Designing a minibinder against a NUDIX hydrolase

How can a small protein grip a surface where nonpolar side chains lie among charged ones? This site on a NUDIX hydrolase is mostly helical, and it mixes alanines, valines and aromatic rings with aspartates and glutamates. Covering nonpolar surface is generally favorable, whereas stripping water from a charged group carries a cost that new interactions must repay.

Target sequence: MKPQLILIAGPYRSGTNGNPDRIADNLLRLERAAWAVYQRGHMPMIAEWVSLPLARMAGSVGIGDAVSEAFLYPVAHRMIQQCDSILRIDGESKGADADVNAARELGLPVYYCVDDIPAAAARSCSIE

Starting minibinder, 64 residues long: MEELLEFMRGLDPRDYSIEELEEILRAVIDLIEELYITDPNGEEYAFAVRVQDEIVAEIARRRN

The two are predicted to dock like this:
């Protein structure tokens, strides 16, 4: 398959009660899935990689202020419009379920396991 | 929900203090979360995001 832009959806703040170590563990799980997607020749995306720096530029002064929270869902939603597919990793998350729902409404493929994602085909060179 | 949407239709962020804008913004954020879960491609979601963007821009302008 040609290389895709794939959103990695899963728990980030869900189940953490704001605990930074648990949030970091969730991010690591997202990033491990992203690494596996990259190794298959696709481009992984995690919405929080984008939403948090944007909030800072819009004047957020700390985690949990209204400006920082304002970007979480709209950035993910806008990013999904540009993605070719979504990978939903394990874990309870209403936000990740909403990401999957938004992707399905656009007719995007939804994967639940990296192994179900076909590896990106090398550019075919038909010299033969 | 309907009451907040109607309030938002007439909202001019320039008419409010920063403190009032932050209170309104938190209410709009909660609405956007509900709409994202239930109807992310609907007109109400799109409208709420536009109102949020206007509030954020005004807060940022005053803090600049």
């Amino acid at each position: 398959m040609k290389p895709q832009l794939i959103l990695i959806a899963g728990p980030y703040r869900s189940g953490t009660n704001g605990n930074p170590d648990r949030i970091a563990d969730n991010l690591l799980r997202l990033e491990r899935a992203a690494w596996a997607v990259y190794q298959r020749g696709h481009m992984p995306m995690i919405a929080e990689w984008v939403s948090l720096p944007l909030a800072r530029m819009a004047g957020s002064v700390g985690i949990g202020d209204a400006v920082s929270e304002a970007f979480l869902y709209p950035v993910a939603h806008r990013m999904i419009q540009q993605c070719d597919s979504i990978l939903r990793i394990d874990g309870e998350s209403k936000g990740a379920d909403a990401d999957v729902n938004a992707a399905r409404e656009l007719g995007l493929p939804v994967y639940y396991c990296v192994d179900d994602i076909p590896a990106a085909a090398a550019r075919s060179c038909s010299i033969e | 929900m309907e009451e907040l949407l109607e309030f938002m239709r007439g909202l001019d962020p320039r008419d409010y203090s920063i403190e009032e804008l932050e209170e309104i913004l938190r209410a709009v954020i909660d609405l956007i979360e509900e709409l994202y879960i239930t109807d992310p491609n609907g007109e109400e979601y799109a409208f709420a995001v536009r109102v949020q963007d206007e509030i954020v821009a005004e807060i940022a302008r005053r803090r600049n």

All structures and outcomes here are computed predictions, and none is a laboratory measurement. Each design makes one swap in the binder and is compared with the template, meaning the best design so far. At first, the template is the starting minibinder.

1. Swapping Tyr36 to His, in the binder's second helix, ranks worse. The tyrosine lies against the target's Tyr73, His77, Ala98 and Asp99, and forms a hydrogen bond with Asp99. With histidine, the binder cannot be placed reliably, so its new contacts are unknown. The smaller ring probably cannot both fill this space and reach the aspartate. The template keeps Tyr36.

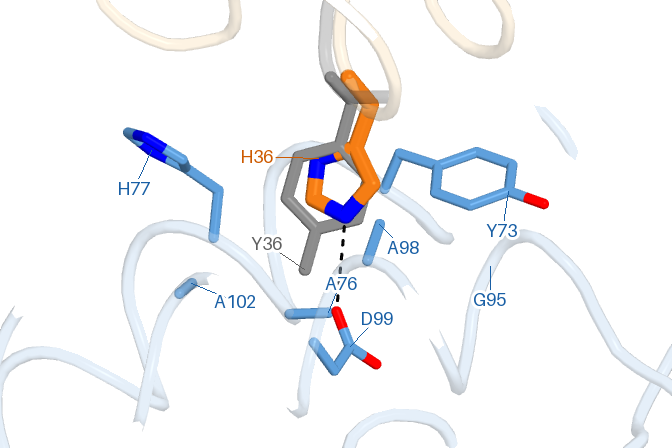
Tyr36 to His near target Tyr73, His77 and Asp99, with the old side chain gray, the new one orange and target residues blue. Each close-up shows one of several predicted models, with close polar atoms joined by dashes; the text counts only contacts that most of the models share.

2. Ile37 to Phe, one position along, ranks about the same. Isoleucine only grazes the target's Ala98, while phenylalanine rests against both Ala98 and Lys94. The added contact brings no clear benefit, perhaps because a flexible lysine at the edge of the site offers little firm surface. The swap is not kept.

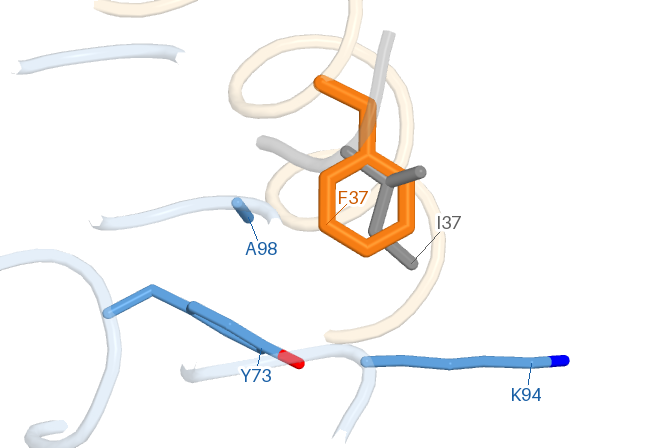
Ile37 to Phe, with target Tyr73, Lys94 and Ala98.

3. Arg26 to Phe, also in the second helix, leaves the ranking essentially unchanged. Arginine touches the target's Ala66 and forms a salt bridge with Glu69. Phenylalanine gives up that charge pair and lies across Asp65, Ala66 and Glu69. Elsewhere, binder Glu22 and Ile59 gain contacts with target Ala66 and Val67 respectively, while binder Pro40 and Asn41 lose their hydrogen bonds to target His77. Gains and losses may simply cancel, and the template stays as it is.

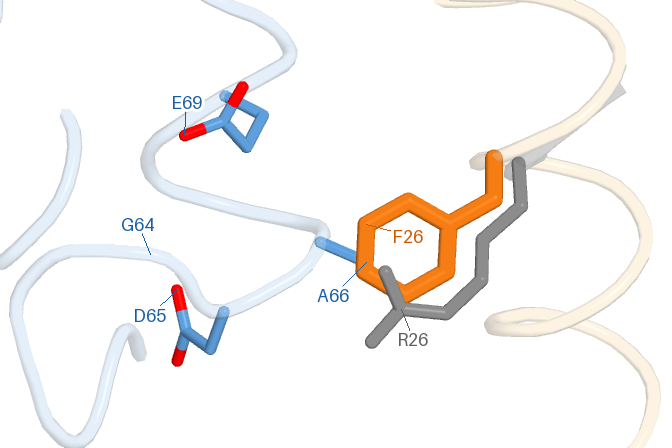
Arg26 to Phe, beside target Asp65, Ala66 and Glu69.

4. With Tyr45 to Leu, in the third helix, the design ranks worse. Tyrosine sits against the target's His77, and the leucine variant yields no trustworthy bound arrangement. A flat aromatic ring plausibly suits the histidine better than a branched aliphatic group does. Tyr45 stays.

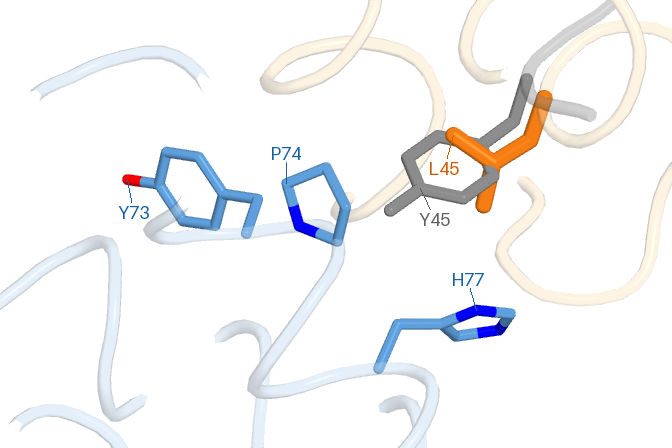
Tyr45 to Leu, near target Tyr73, Pro74 and His77.

5. Tyr36 to Glu ranks worse. As with histidine, the binder's position on the target becomes uncertain. Glutamate removes the ring that meets the target's Tyr73 and His77, and it would bring a negative charge near Asp99, where tyrosine can donate a hydrogen bond. Together, the two swaps suggest that this position needs tyrosine's combination of bulk and reach, which the template retains.

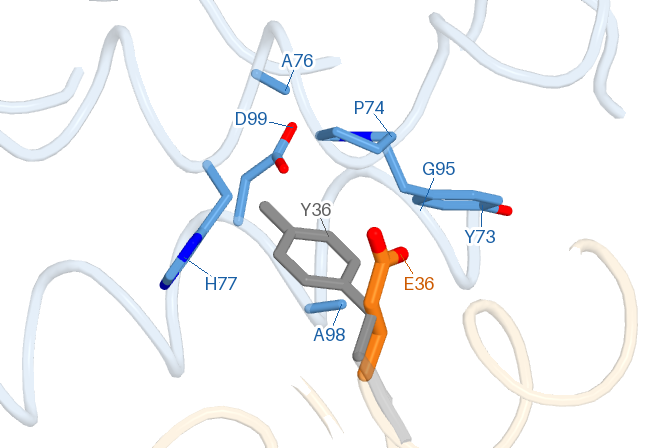
Tyr36 to Glu, overlaid on the template's pose, among target Tyr73, His77, Ala98 and Asp99.

6. Arg26 to Trp ranks better. The salt bridge to the target's Glu69 gives way to an indole ring spread over Asp65, Ala66 and Glu69, and binder Pro40 and Asn41 lose their hydrogen bonds to target His77. Phenylalanine touches the same three residues without improving the ranking, so the list of partners does not explain the difference. The broader indole may cover their backbone and side-chain carbons more fully. This design becomes the template.

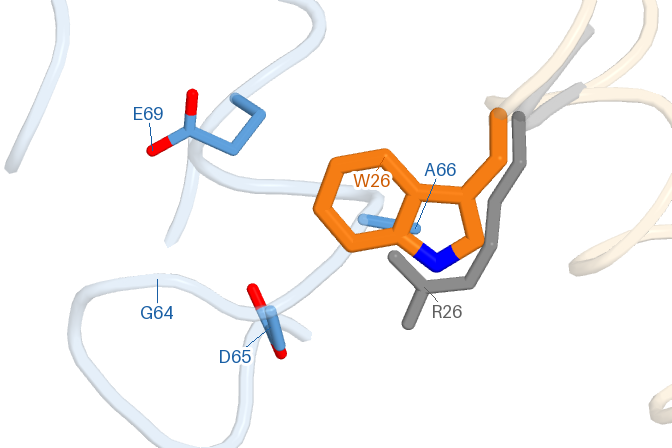
Arg26 to Trp, beside target Asp65, Ala66 and Glu69.

7. Changing Gln52 to Asn, in the third helix, gives a design that ranks better. Both amides touch the target's Ala70 and hydrogen bond to its backbone, but asparagine is shorter by one methylene. New contacts appear elsewhere, between binder Glu22 and target Ala66 and between binder Arg63 and target Gly59. The shorter side chain may lose less freedom on making the same bond, or may let the helices settle closer. The template now carries Trp26 and Asn52.

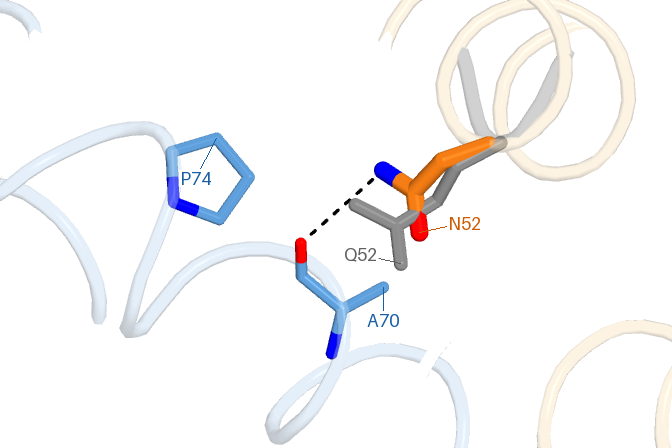
Gln52 to Asn, with target Ala70 and Pro74.

8. Glu33 to Tyr, in the second helix, ranks worse. Glutamate both leans on the target's Tyr73 and forms a hydrogen bond with it. The new tyrosine still touches Tyr73 and also reaches target Lys94, but the hydrogen bond disappears. That polar pairing seems to be worth more than the extra surface, and Glu33 remains.

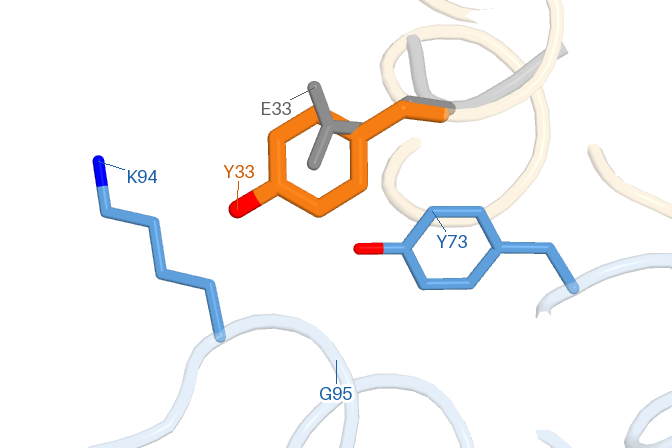
Glu33 to Tyr, near target Tyr73, Lys94 and Gly95.

9. The design carrying Ile29 to Arg ranks worse. From the second helix, isoleucine covers the target's Ala66, Glu69 and Ala70. Arginine keeps contact with Glu69 and forms a salt bridge with it, but leaves both alanines. A charge pair that competes with water is probably poor compensation for a snug nonpolar fit. The swap is discarded.

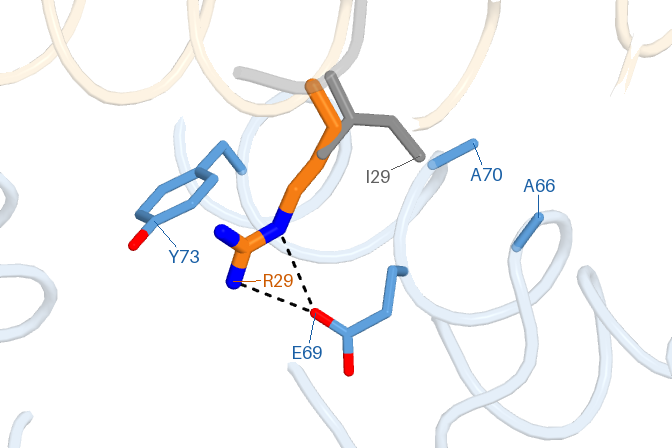
Ile29 to Arg, with target Ala66, Glu69 and Ala70.

10. Leu25 to Ala, one helical turn earlier, ranks worse. In the template, leucine reaches the target's Ala66 and Ala70, whereas alanine hardly meets even Ala66. Binder Tyr36 picks up target Ala102, and binder Pro40 picks up target Glu105, apparently without making up the loss. Because the target's alanines project so little, the binder likely has to supply the bulk. Leu25 is retained.

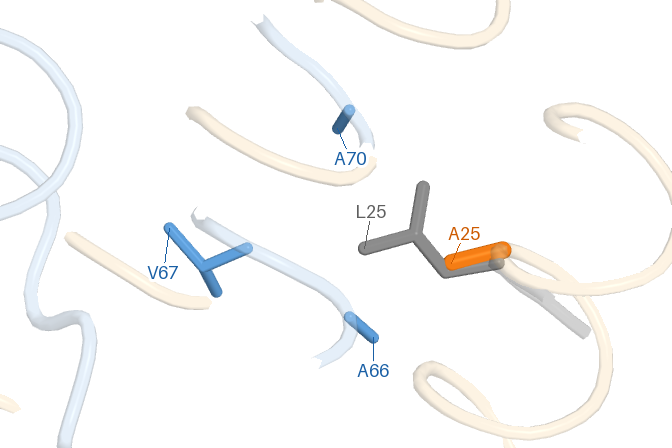
Leu25 to Ala, near target Ala66, Val67 and Ala70.

11. Ala60 to Leu, near the end of the third helix, ranks far worse. Either side chain touches the target's Ala58, so the visible changes lie elsewhere. Binder Glu22, Ile59 and Arg63 lose their respective contacts with target Ala66, Val67 and Gly59, although binder Asn41 regains its hydrogen bond to target His77. The pattern suggests that leucine acts as a wedge, pushing this end of the binder away. The template keeps Ala60.

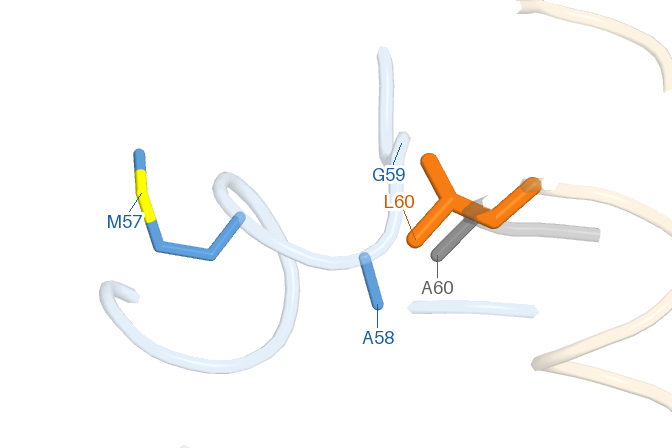
Ala60 to Leu, beside target Met57, Ala58 and Gly59.

12. Asn41 to Phe, in the loop between the second and third helices, ranks better. Asparagine offers a hydrogen bond to the target's Glu105. Phenylalanine instead nestles among His77, Gln81, Ala102, Glu105 and Leu106. Next door, binder Pro40 recovers its backbone hydrogen bond to target His77 and touches Glu105. The ring appears to fill a hollow between target helices that the small amide leaves open. Phe41 joins Trp26 and Asn52 in the template.

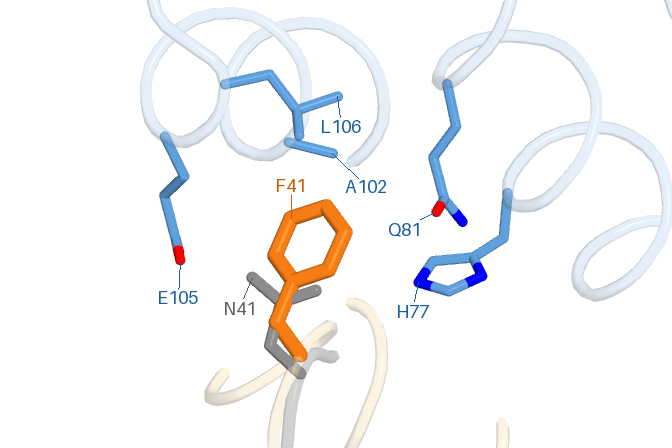
Asn41 to Phe, among target His77, Gln81, Ala102, Glu105 and Leu106.

13. Trp26 to Arg, which restores the starting residue, ranks worse. The salt bridge with the target's Glu69 returns and contact with Ala66 persists, but the broad cover over Asp65 and Glu69 is gone. Binder Ile29 also loses touch with target Ala66. This supports the idea that a large ring serves this patch better than a complementary charge, even with the other swaps in place. Trp26 stays.

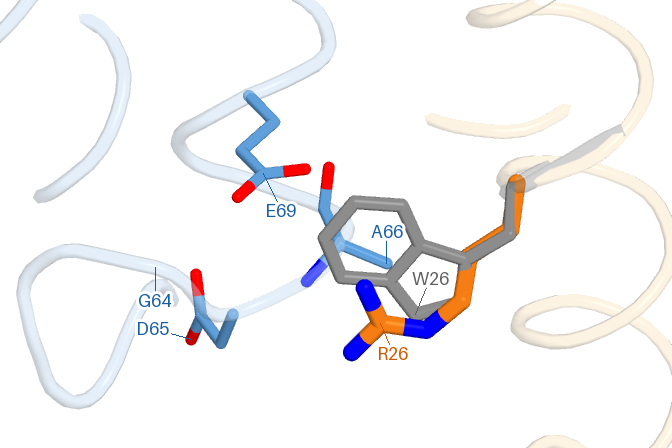
Trp26 to Arg, beside target Asp65, Ala66 and Glu69.

14. Swapping Phe41 to Met ranks worse. Where phenylalanine spans the hollow from the target's His77 to Leu106, methionine only brushes His77. Both are hydrophobic, so being nonpolar does not seem sufficient here. The width and rigidity of the ring probably matter, and the template holds on to Phe41.

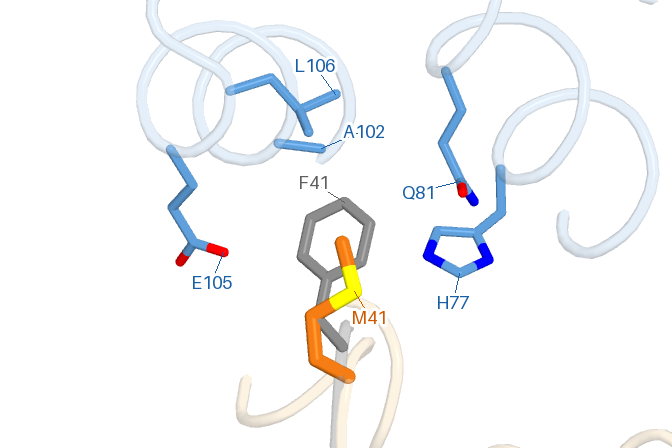
Phe41 to Met, with target His77, Gln81, Ala102, Glu105 and Leu106.

15. With Ala60 to Val, the design ranks worse. Valine preserves the contact with the target's Ala58, but binder Glu22 and Ile59 part from target Ala66 and Val67. This looks like a milder form of the crowding inferred for leucine, and valine's branching close to the backbone also tends to suit helices less well. Ala60 remains.

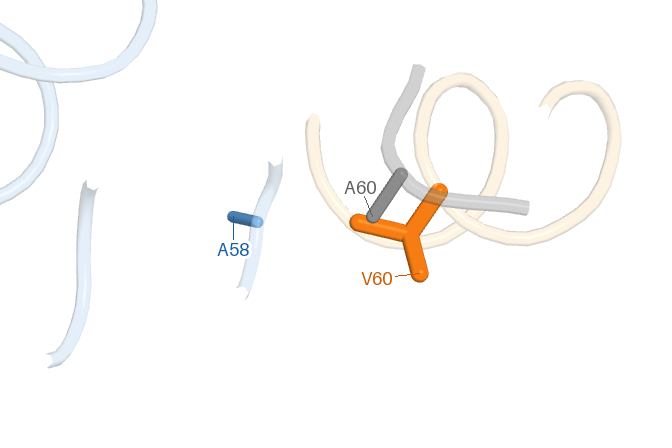
Ala60 to Val, next to target Ala58.

16. Ile29 to Ala ranks far worse. Isoleucine's contacts with the target's Ala66, Glu69 and Ala70 shrink to a faint touch on Glu69, and a new contact between binder Leu25 and target Val67 does not rescue the design. Arginine and alanine both give up the two target alanines, which points to nonpolar packing as the main job of position 29. The template is unchanged.

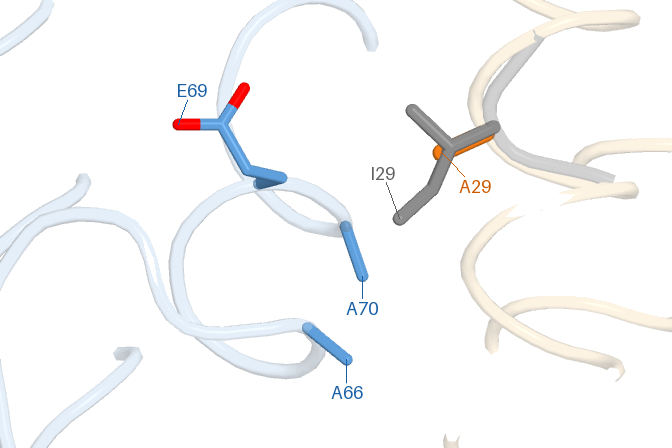
Ile29 to Ala, with target Ala66, Glu69 and Ala70.

The best design overall is design 12, which combines Arg26 to Trp, Gln52 to Asn and Asn41 to Phe. It ranks far better than the starting minibinder, and its interface is predicted with confidence.

Final sequence: MEELLEFMRGLDPRDYSIEELEEILWAVIDLIEELYITDPFGEEYAFAVRVNDEIVAEIARRRN

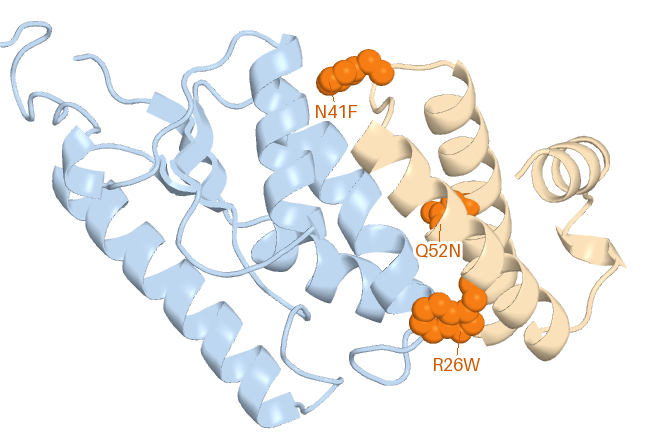
The whole final complex, with the target pale blue, the binder pale orange and the side chains that differ from the start as orange spheres.

What does this target want from a binder? Along the second helix, the predictions favor substantial nonpolar side chains, Leu25 and Ile29, over the target's Ala66 and Ala70, with the broad ring of Trp26 across target Asp65, Ala66 and Glu69. Around the target's His77 they favor aromatic binder residues: Tyr36, which also hydrogen bonds to target Asp99, Tyr45, and Phe41 in the hollow toward target Leu106. The preferred polar residues are Glu33, paired with target Tyr73, and the short amide of Asn52, paired with the backbone of target Ala70. Binder position 60 fares best as a small alanine.

The predictions argue against enlarging position 60, trimming positions 25 or 29, replacing Tyr36 with a shorter polar residue, giving up the hydrogen bond at 33, or exchanging the rings at 41 and 45 for nonaromatic chains. They also discourage trading packing at 26 or 29 for a salt bridge to the target's Glu69. Despite the acidic residues at this site, predicted binding appears to depend more on close fit and well-placed hydrogen bonds than on opposite charges.